# Swapping residues in a nanobody against a Linum SUMO-like protein

The target is a Rad60/SUMO-like domain-containing protein from Linum.

Target sequence: MAQPEDVEISSGDSGGAGPSQPMIALAIKGQDGEVLHFMVNIHKPIKKLLLNYCQKKLLDLKLLTFLINQRNFDHRKTPAELGLKDRELIVVVMTNYGG

Starting nanobody, numbered sequentially rather than by an antibody scheme: QVQLVESGGGLVQAGGSLRLSCAVSGRTSSIFAAGWFRQAPGKEREFVATISWRGSLTLYADSVKGRFTISRDTAKNMVFLQMNSLKIEDTALYYCAVIVDDTVVYFDSPSAYNYWGQGTQVTVSS

Every structure and every effect on binding described here is computed, not measured.

## S56→D + V105→A + F107→Y

In the starting binder, S56 in CDR2 grazes target G12 and G15. In CDR3, V105 brushes the target strand H37, F38 and M39, while F107 packs against it. With all three swaps in place, predicted binding rises, and this mutant becomes the incumbent, the design that further swaps build on.

The pose shifts, A105 makes a backbone hydrogen bond with target M39, Y107 keeps the strand contacts, and D56 lies lightly against target Q21 to M23. The smaller alanine may let the backbones approach, though no swap can be credited alone.

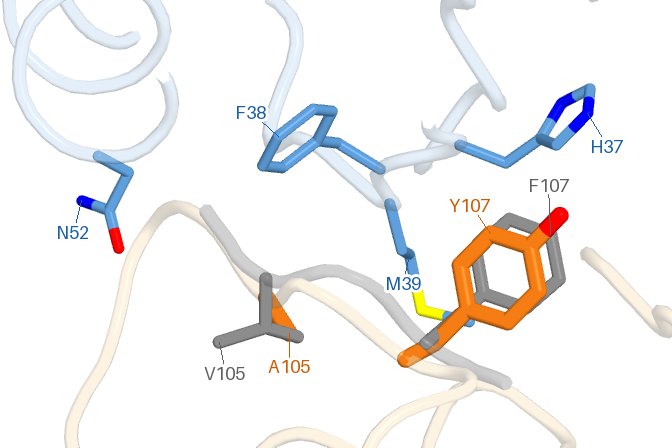
F107→Y and V105→A beside target H37, F38 and M39, with old side chains gray, new ones orange and target residues blue. Only one of the repeated predictions is pictured each time, with dashes for its possible hydrogen bonds; the description keeps to bonds found in a majority of the models.

## L57→I + Y107→R

Binder L57 in CDR2 rests on target M23, I24 and M39, and Y107 covers target H37 to M39. Once these swaps are introduced, the nanobody becomes a much weaker binder in the prediction.

No reliable pose emerges. Reshaping one nonpolar contact while putting a charge into another plausibly disrupts the packing of both loops.

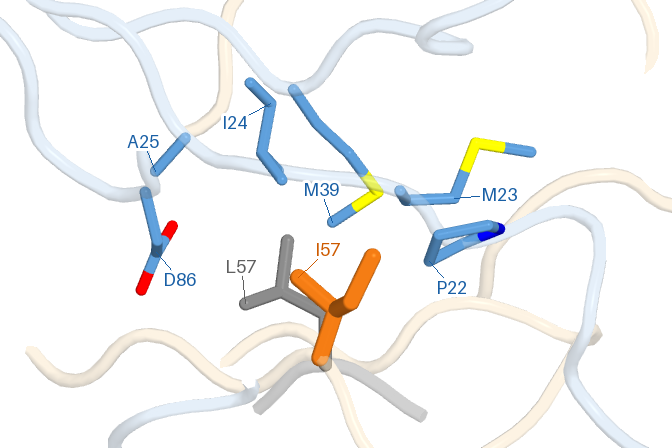
L57→I laid onto the earlier pose, near target M23, I24 and M39.

## T103→D

Binder T103 in CDR3 leans on target K44. When T103→D enters the incumbent, modelled binding improves, and the swap is carried forward.

D103 still touches K44, and adds packing and a salt bridge with target K48 plus a backbone hydrogen bond with target N41. A carboxylate suits this pair of lysines, so charge complementarity is the likely reason.

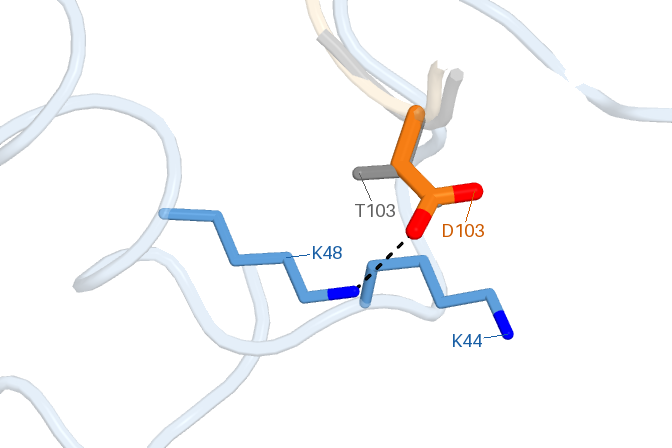
T103→D beside target K44 and K48, with the old binder laid onto the new pose.

## D56→E + A105→G

Binder D56 only grazes target M23, while A105 pairs its backbone with target M39. What these swaps produce is weaker predicted binding.

E56 finds no lasting partner. G105 keeps the backbone bond, but the pose moves and binder D103 loses target N41 and K44. Glycine's flexibility may loosen CDR3, although the glutamate could also contribute.

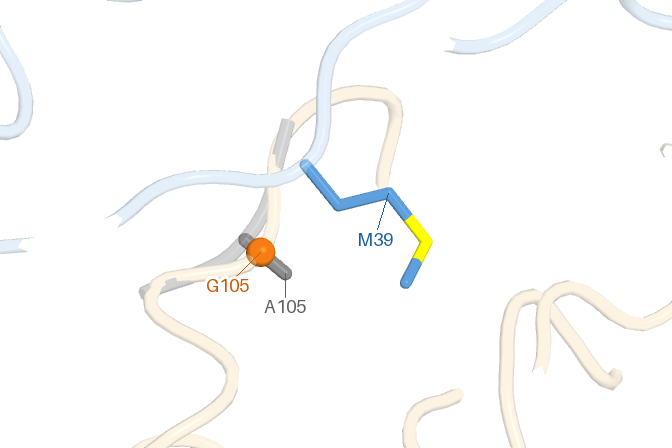
A105→G next to target M39.

## G55→L + S111→D

Both binder positions are peripheral: G55 in CDR2 skims target Q21, and S111 in CDR3 skims target K56. Computed binding by this mutant trails the incumbent's by a wide margin.

There is no trustworthy pose to explain the loss. One possibility is that CDR2 needs a backbone conformation that glycine adopts more easily than leucine.

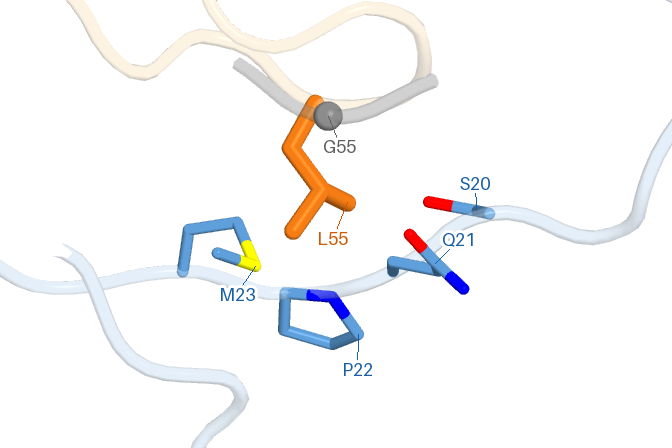
G55→L laid onto the earlier pose, alongside target S20 to M23.

## S52→N

Binder S52 in CDR2 sits against target M23. Introduced into this binder, S52→N is a large setback for predicted binding.

The asparagine still packs against M23, so the contacts do not explain the drop. A larger polar group may be hard to accommodate against methionine.

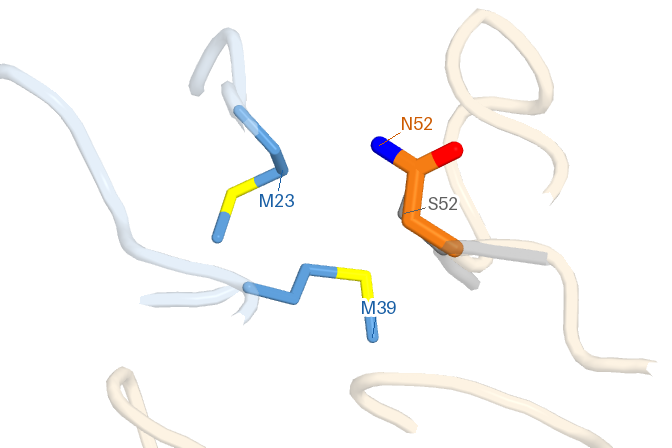
S52→N with target M23 and M39.

## D56→N + Y107→N

Binder D56 has a glancing contact with target M23, whereas Y107 lies across target H37, F38 and M39. With both asparagines in place, predicted binding falls sharply.

The mutant cannot be placed with confidence. Losing the broad tyrosine ring is the natural suspect, since a short amide covers far less surface, but the two effects are not separated.

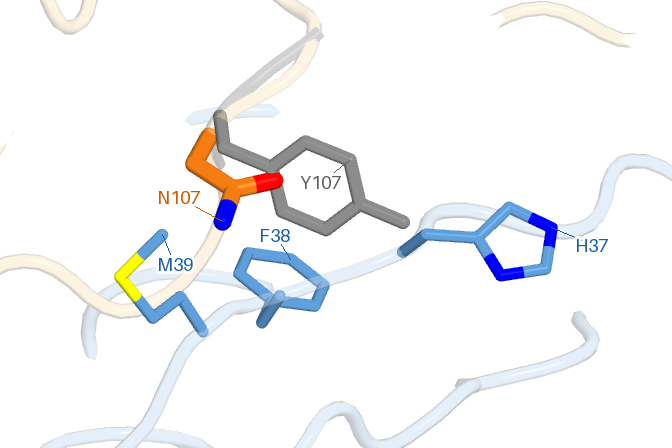
Y107→N laid onto the earlier pose, by target H37, F38 and M39.

## D56→F

Here binder D56, just in reach of target M23, changes alone. Once D56→F is introduced, the nanobody is predicted to be neither tighter nor weaker, and the incumbent keeps its aspartate.

F56 only brushes target Q21, and a shift in pose brings binder S52 against target M39. Tolerating such a different side chain suggests that position 56 contributes little in this design.

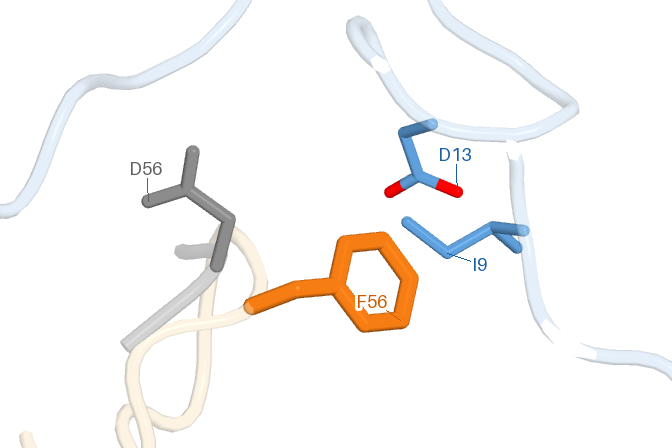
D56→F with target I9 and D13, the old binder laid onto the new pose.

## V104→D

Binder V104 in CDR3 nestles between target strand residues F38 and V40 and helix residues K48, L49 and N52. When V104→D enters the incumbent, computed binding declines.

In a shifted pose, D104 hydrogen-bonds to target N52 but packs only against V40. The site appears to want nonpolar bulk, and the nearby K48 does not seem to repay the cost of stripping water from a carboxylate.

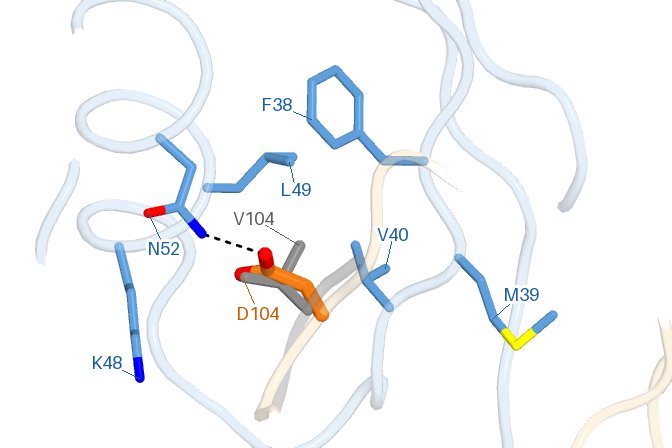
V104→D among target F38, V40, K48, L49 and N52.

## L57→P + S111→D

Binder L57 contacts target M23, I24 and M39, and S111 scarcely reaches target K56. This pair produces much weaker modelled binding.

P57 keeps M23 and I24 but loses M39, and D111 has no stable contact. As the pose shifts, binder A33 also leaves M39 and D103 leaves target N41 and K44, although binder D102 gains a salt bridge with K44. Proline may distort CDR2, but S111→D has now appeared in two large losses and could share the blame.

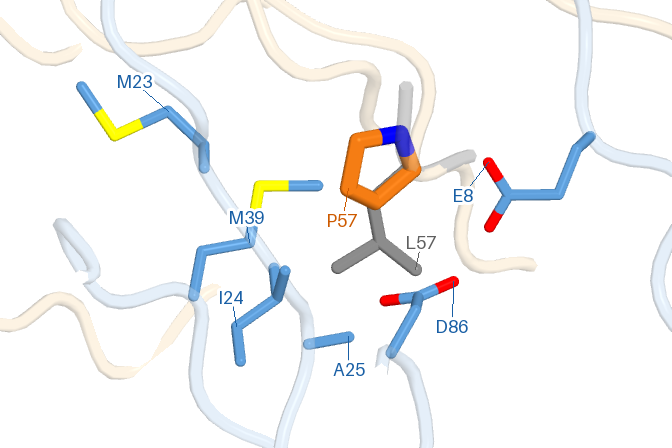
L57→P near target M23, I24 and M39, with the old binder laid onto the new pose.

## D56→W + Y106→F + Y107→R

Binder D56 grazes target M23, Y106 in CDR3 packs against target L36, F38 and K56, and Y107 covers target H37 to M39. Predicted binding by the triple mutant falls far short of the incumbent's.

No dependable pose is available. Both mutants carrying Y107→R fare badly, which casts suspicion on arginine there without isolating it.

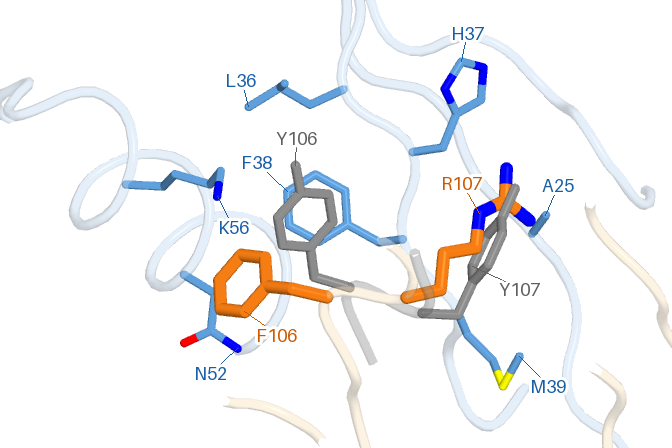
Y106→F and Y107→R with target L36, H37, F38, M39 and K56.

## A105→V + Y107→F

These swaps restore two starting residues, at binder positions that pair with the target M39 backbone and cover H37 to M39. Together they are a major setback for computed binding.

The pose shifts, yet V105 keeps the backbone bond and adds packing on M39, and F107 touches the same three residues. The contacts leave the loss unexplained, but the result supports keeping A105 and Y107 as a pair.

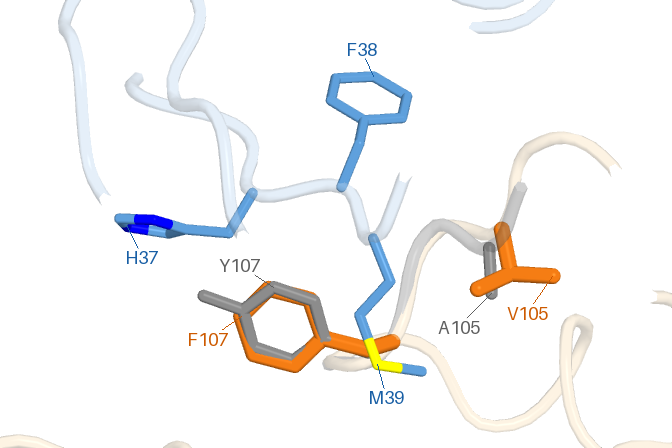
Y107→F and A105→V along target H37 to M39, with the old binder laid onto the new pose.

## S29→T + D103→K

Binder S29 in CDR1 has no regular target partner, while D103 engages target N41, K44 and K48. With these swaps in place, predicted binding falls.

Neither new residue holds a contact. The pose adjusts, giving binder D102 a salt bridge with target K44 and Y106 a hydrogen bond to the target N52 backbone. The likely problem is trading D103's salt bridge for a positive charge near two lysines.

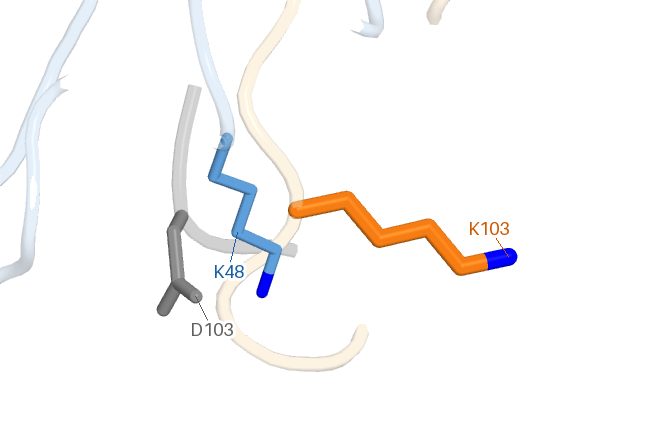
D103→K by target K48, with the old binder laid onto the new pose.

## R54→S + Y107→F

Binder R54 in CDR2 lies against target G18 and Q21 and hydrogen-bonds to the P19 backbone. Y107 rests on target H37 to M39. Once both swaps are introduced, the nanobody is expected to be a weaker binder.

In the altered pose, S54 merely skims target Q21 and M23, and F107 loses M39. Either the arginine's reach or the tyrosine's hydroxyl could matter.

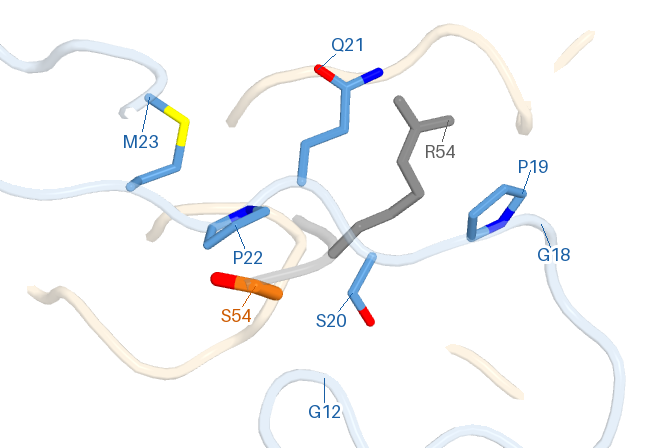
R54→S beside target G18, P19, Q21 and M23.

## Y107→I

This time binder Y107, packed against target H37, F38 and M39, changes by itself. When isoleucine enters the incumbent, modelled binding declines.

I107 keeps H37 and M39 and gains a backbone hydrogen bond with H37, but loses F38. The shifted pose adds CDR2 contacts with target A25, M39 and R87, while binder A33 leaves M39. A flat tyrosine ring probably covers this strand better than a branched aliphatic group.

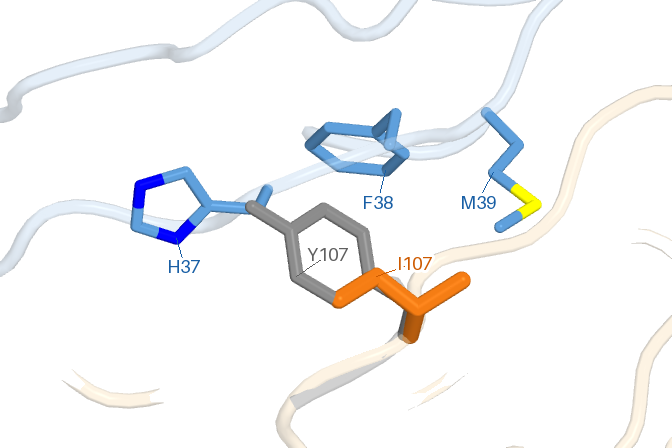
Y107→I against target H37 to M39, with the old binder laid onto the new pose.

## L57→M + L59→Q

These CDR2 leucines share target M39, with L57 also on target M23 and I24, and L59 on A25. What the two swaps produce is weaker computed binding.

The pose shifts, and M57 packs against A25 and M39 but gives up M23 and I24. Q59 only brushes target A25 and R87. Thinner hydrophobic coverage of the target's strands is a reasonable explanation.

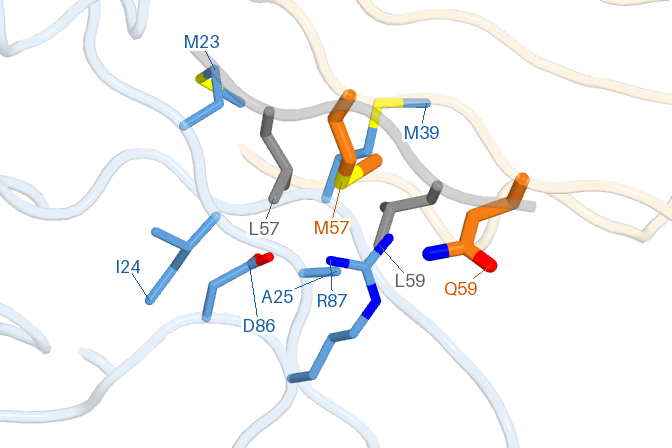
L57→M and L59→Q with target M23, I24, A25, M39 and R87.

## T58→A + A112→G

Neither binder T58 in CDR2 nor A112 in CDR3 holds a persistent target contact in the incumbent. Predicted binding by this mutant far surpasses the incumbent's, and it takes over.

A58 lightly touches target D6, V7 and E8, and G112 still has no partner. The pose shifts: binder S52 and A105 now pack against target M39, and Y107 gains a backbone hydrogen bond with target H37. Meanwhile binder F32 and A33 leave M39, and D103 loses its bond to target N41. The benefit looks indirect, perhaps from the loops settling differently, and cannot be assigned to either swap.

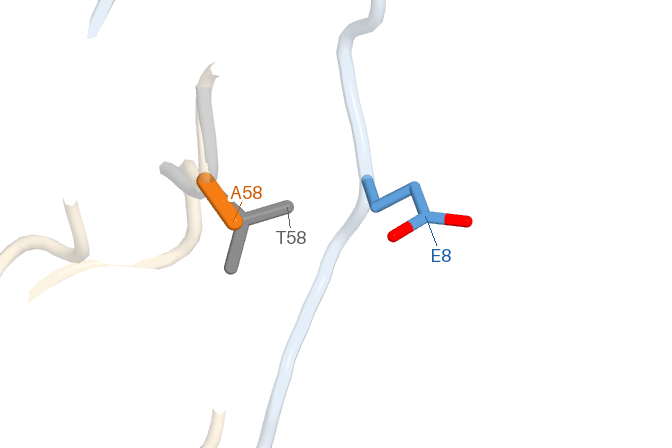
T58→A near target E8, with the old binder laid onto the new pose.

## D108→S

Binder D108 in CDR3 both packs against and hydrogen-bonds to target H37. Introduced into the new incumbent, D108→S is a setback for predicted binding.

S108 hardly reaches H37. Serine is probably too short to replace the carboxylate as the histidine's partner.

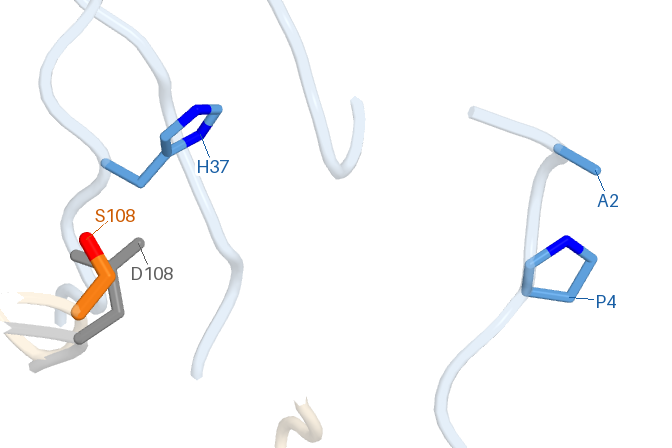
D108→S with target A2, P4 and H37.

## S52→K + A58→G + Y107→Q

Binder S52 packs against target M23 and M39, A58 skims target D6 to E8, and Y107 holds target H37 to M39. With these three swaps in place, computed binding falls steeply.

K52 forms a salt bridge with target D86 but leaves M23, G58 has no steady partner, and Q107 loses F38. The pose moves, and binder D56 and L57 also lose M23. The salt bridge and other new contacts apparently cannot make up for the lost packing.

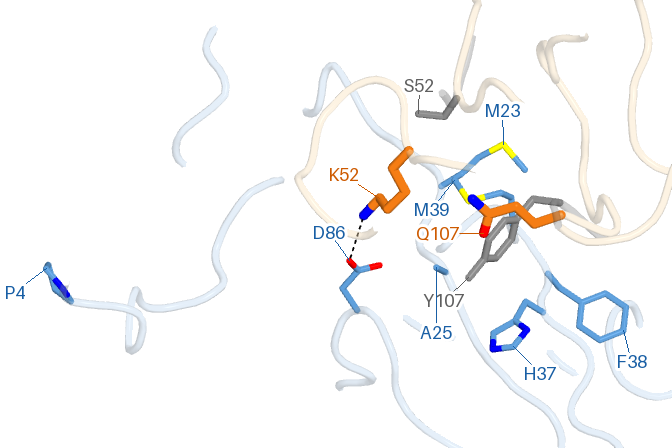
Y107→Q and S52→K with target M23, H37, F38, M39 and D86.

## What this target wants from a binder

The best design is the T58→A + A112→G mutant, which also carries S56→D + T103→D + V105→A + F107→Y. It has a confidently modelled interface and is predicted to bind far better than the starting nanobody.

Its sequence: QVQLVESGGGLVQAGGSLRLSCAVSGRTSSIFAAGWFRQAPGKEREFVATISWRGDLALYADSVKGRFTISRDTAKNMVFLQMNSLKIEDTALYYCAVIVDDDVAYYDSPSGYNYWGQGTQVTVSS

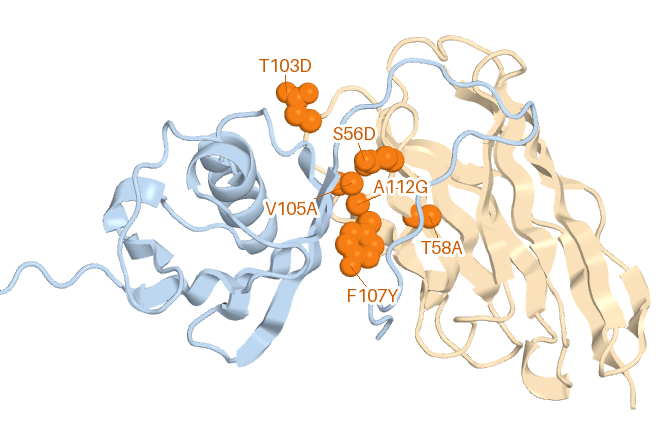
The whole final complex, with the target pale blue, the binder pale orange and side chains that differ from the start as orange spheres.

The predictions favor a CDR3 that runs along the target's H37 to M39 strand, pairing backbones through binder positions 105 and 107. Alanine at 105 with tyrosine at 107 is the best combination tried. Around them, the favored binder has nonpolar V104 between strand and helix, acidic D103 facing target K48, and D108 bonded to target H37. Binder Y106 covers target L36, F38 and K56, though it is never tested alone.

In CDR2, the predictions favor a small serine at 52 and leucines at 57 and 59 over the hydrophobic patch of target M23, I24, A25 and M39. Keeping binder R54 and G55 is prudent, and A58 with CDR3's G112 helps as a pair. Of these, only position 52 is tested by a single swap.

They disfavor aspartate at binder position 104, asparagine at 52, serine at 108 and probably lysine at 103, and every mutant that replaces Y107 loses ground. A new polar contact is favored when it adds to the existing packing, as at 103, and disfavored when it replaces that packing, as at 104.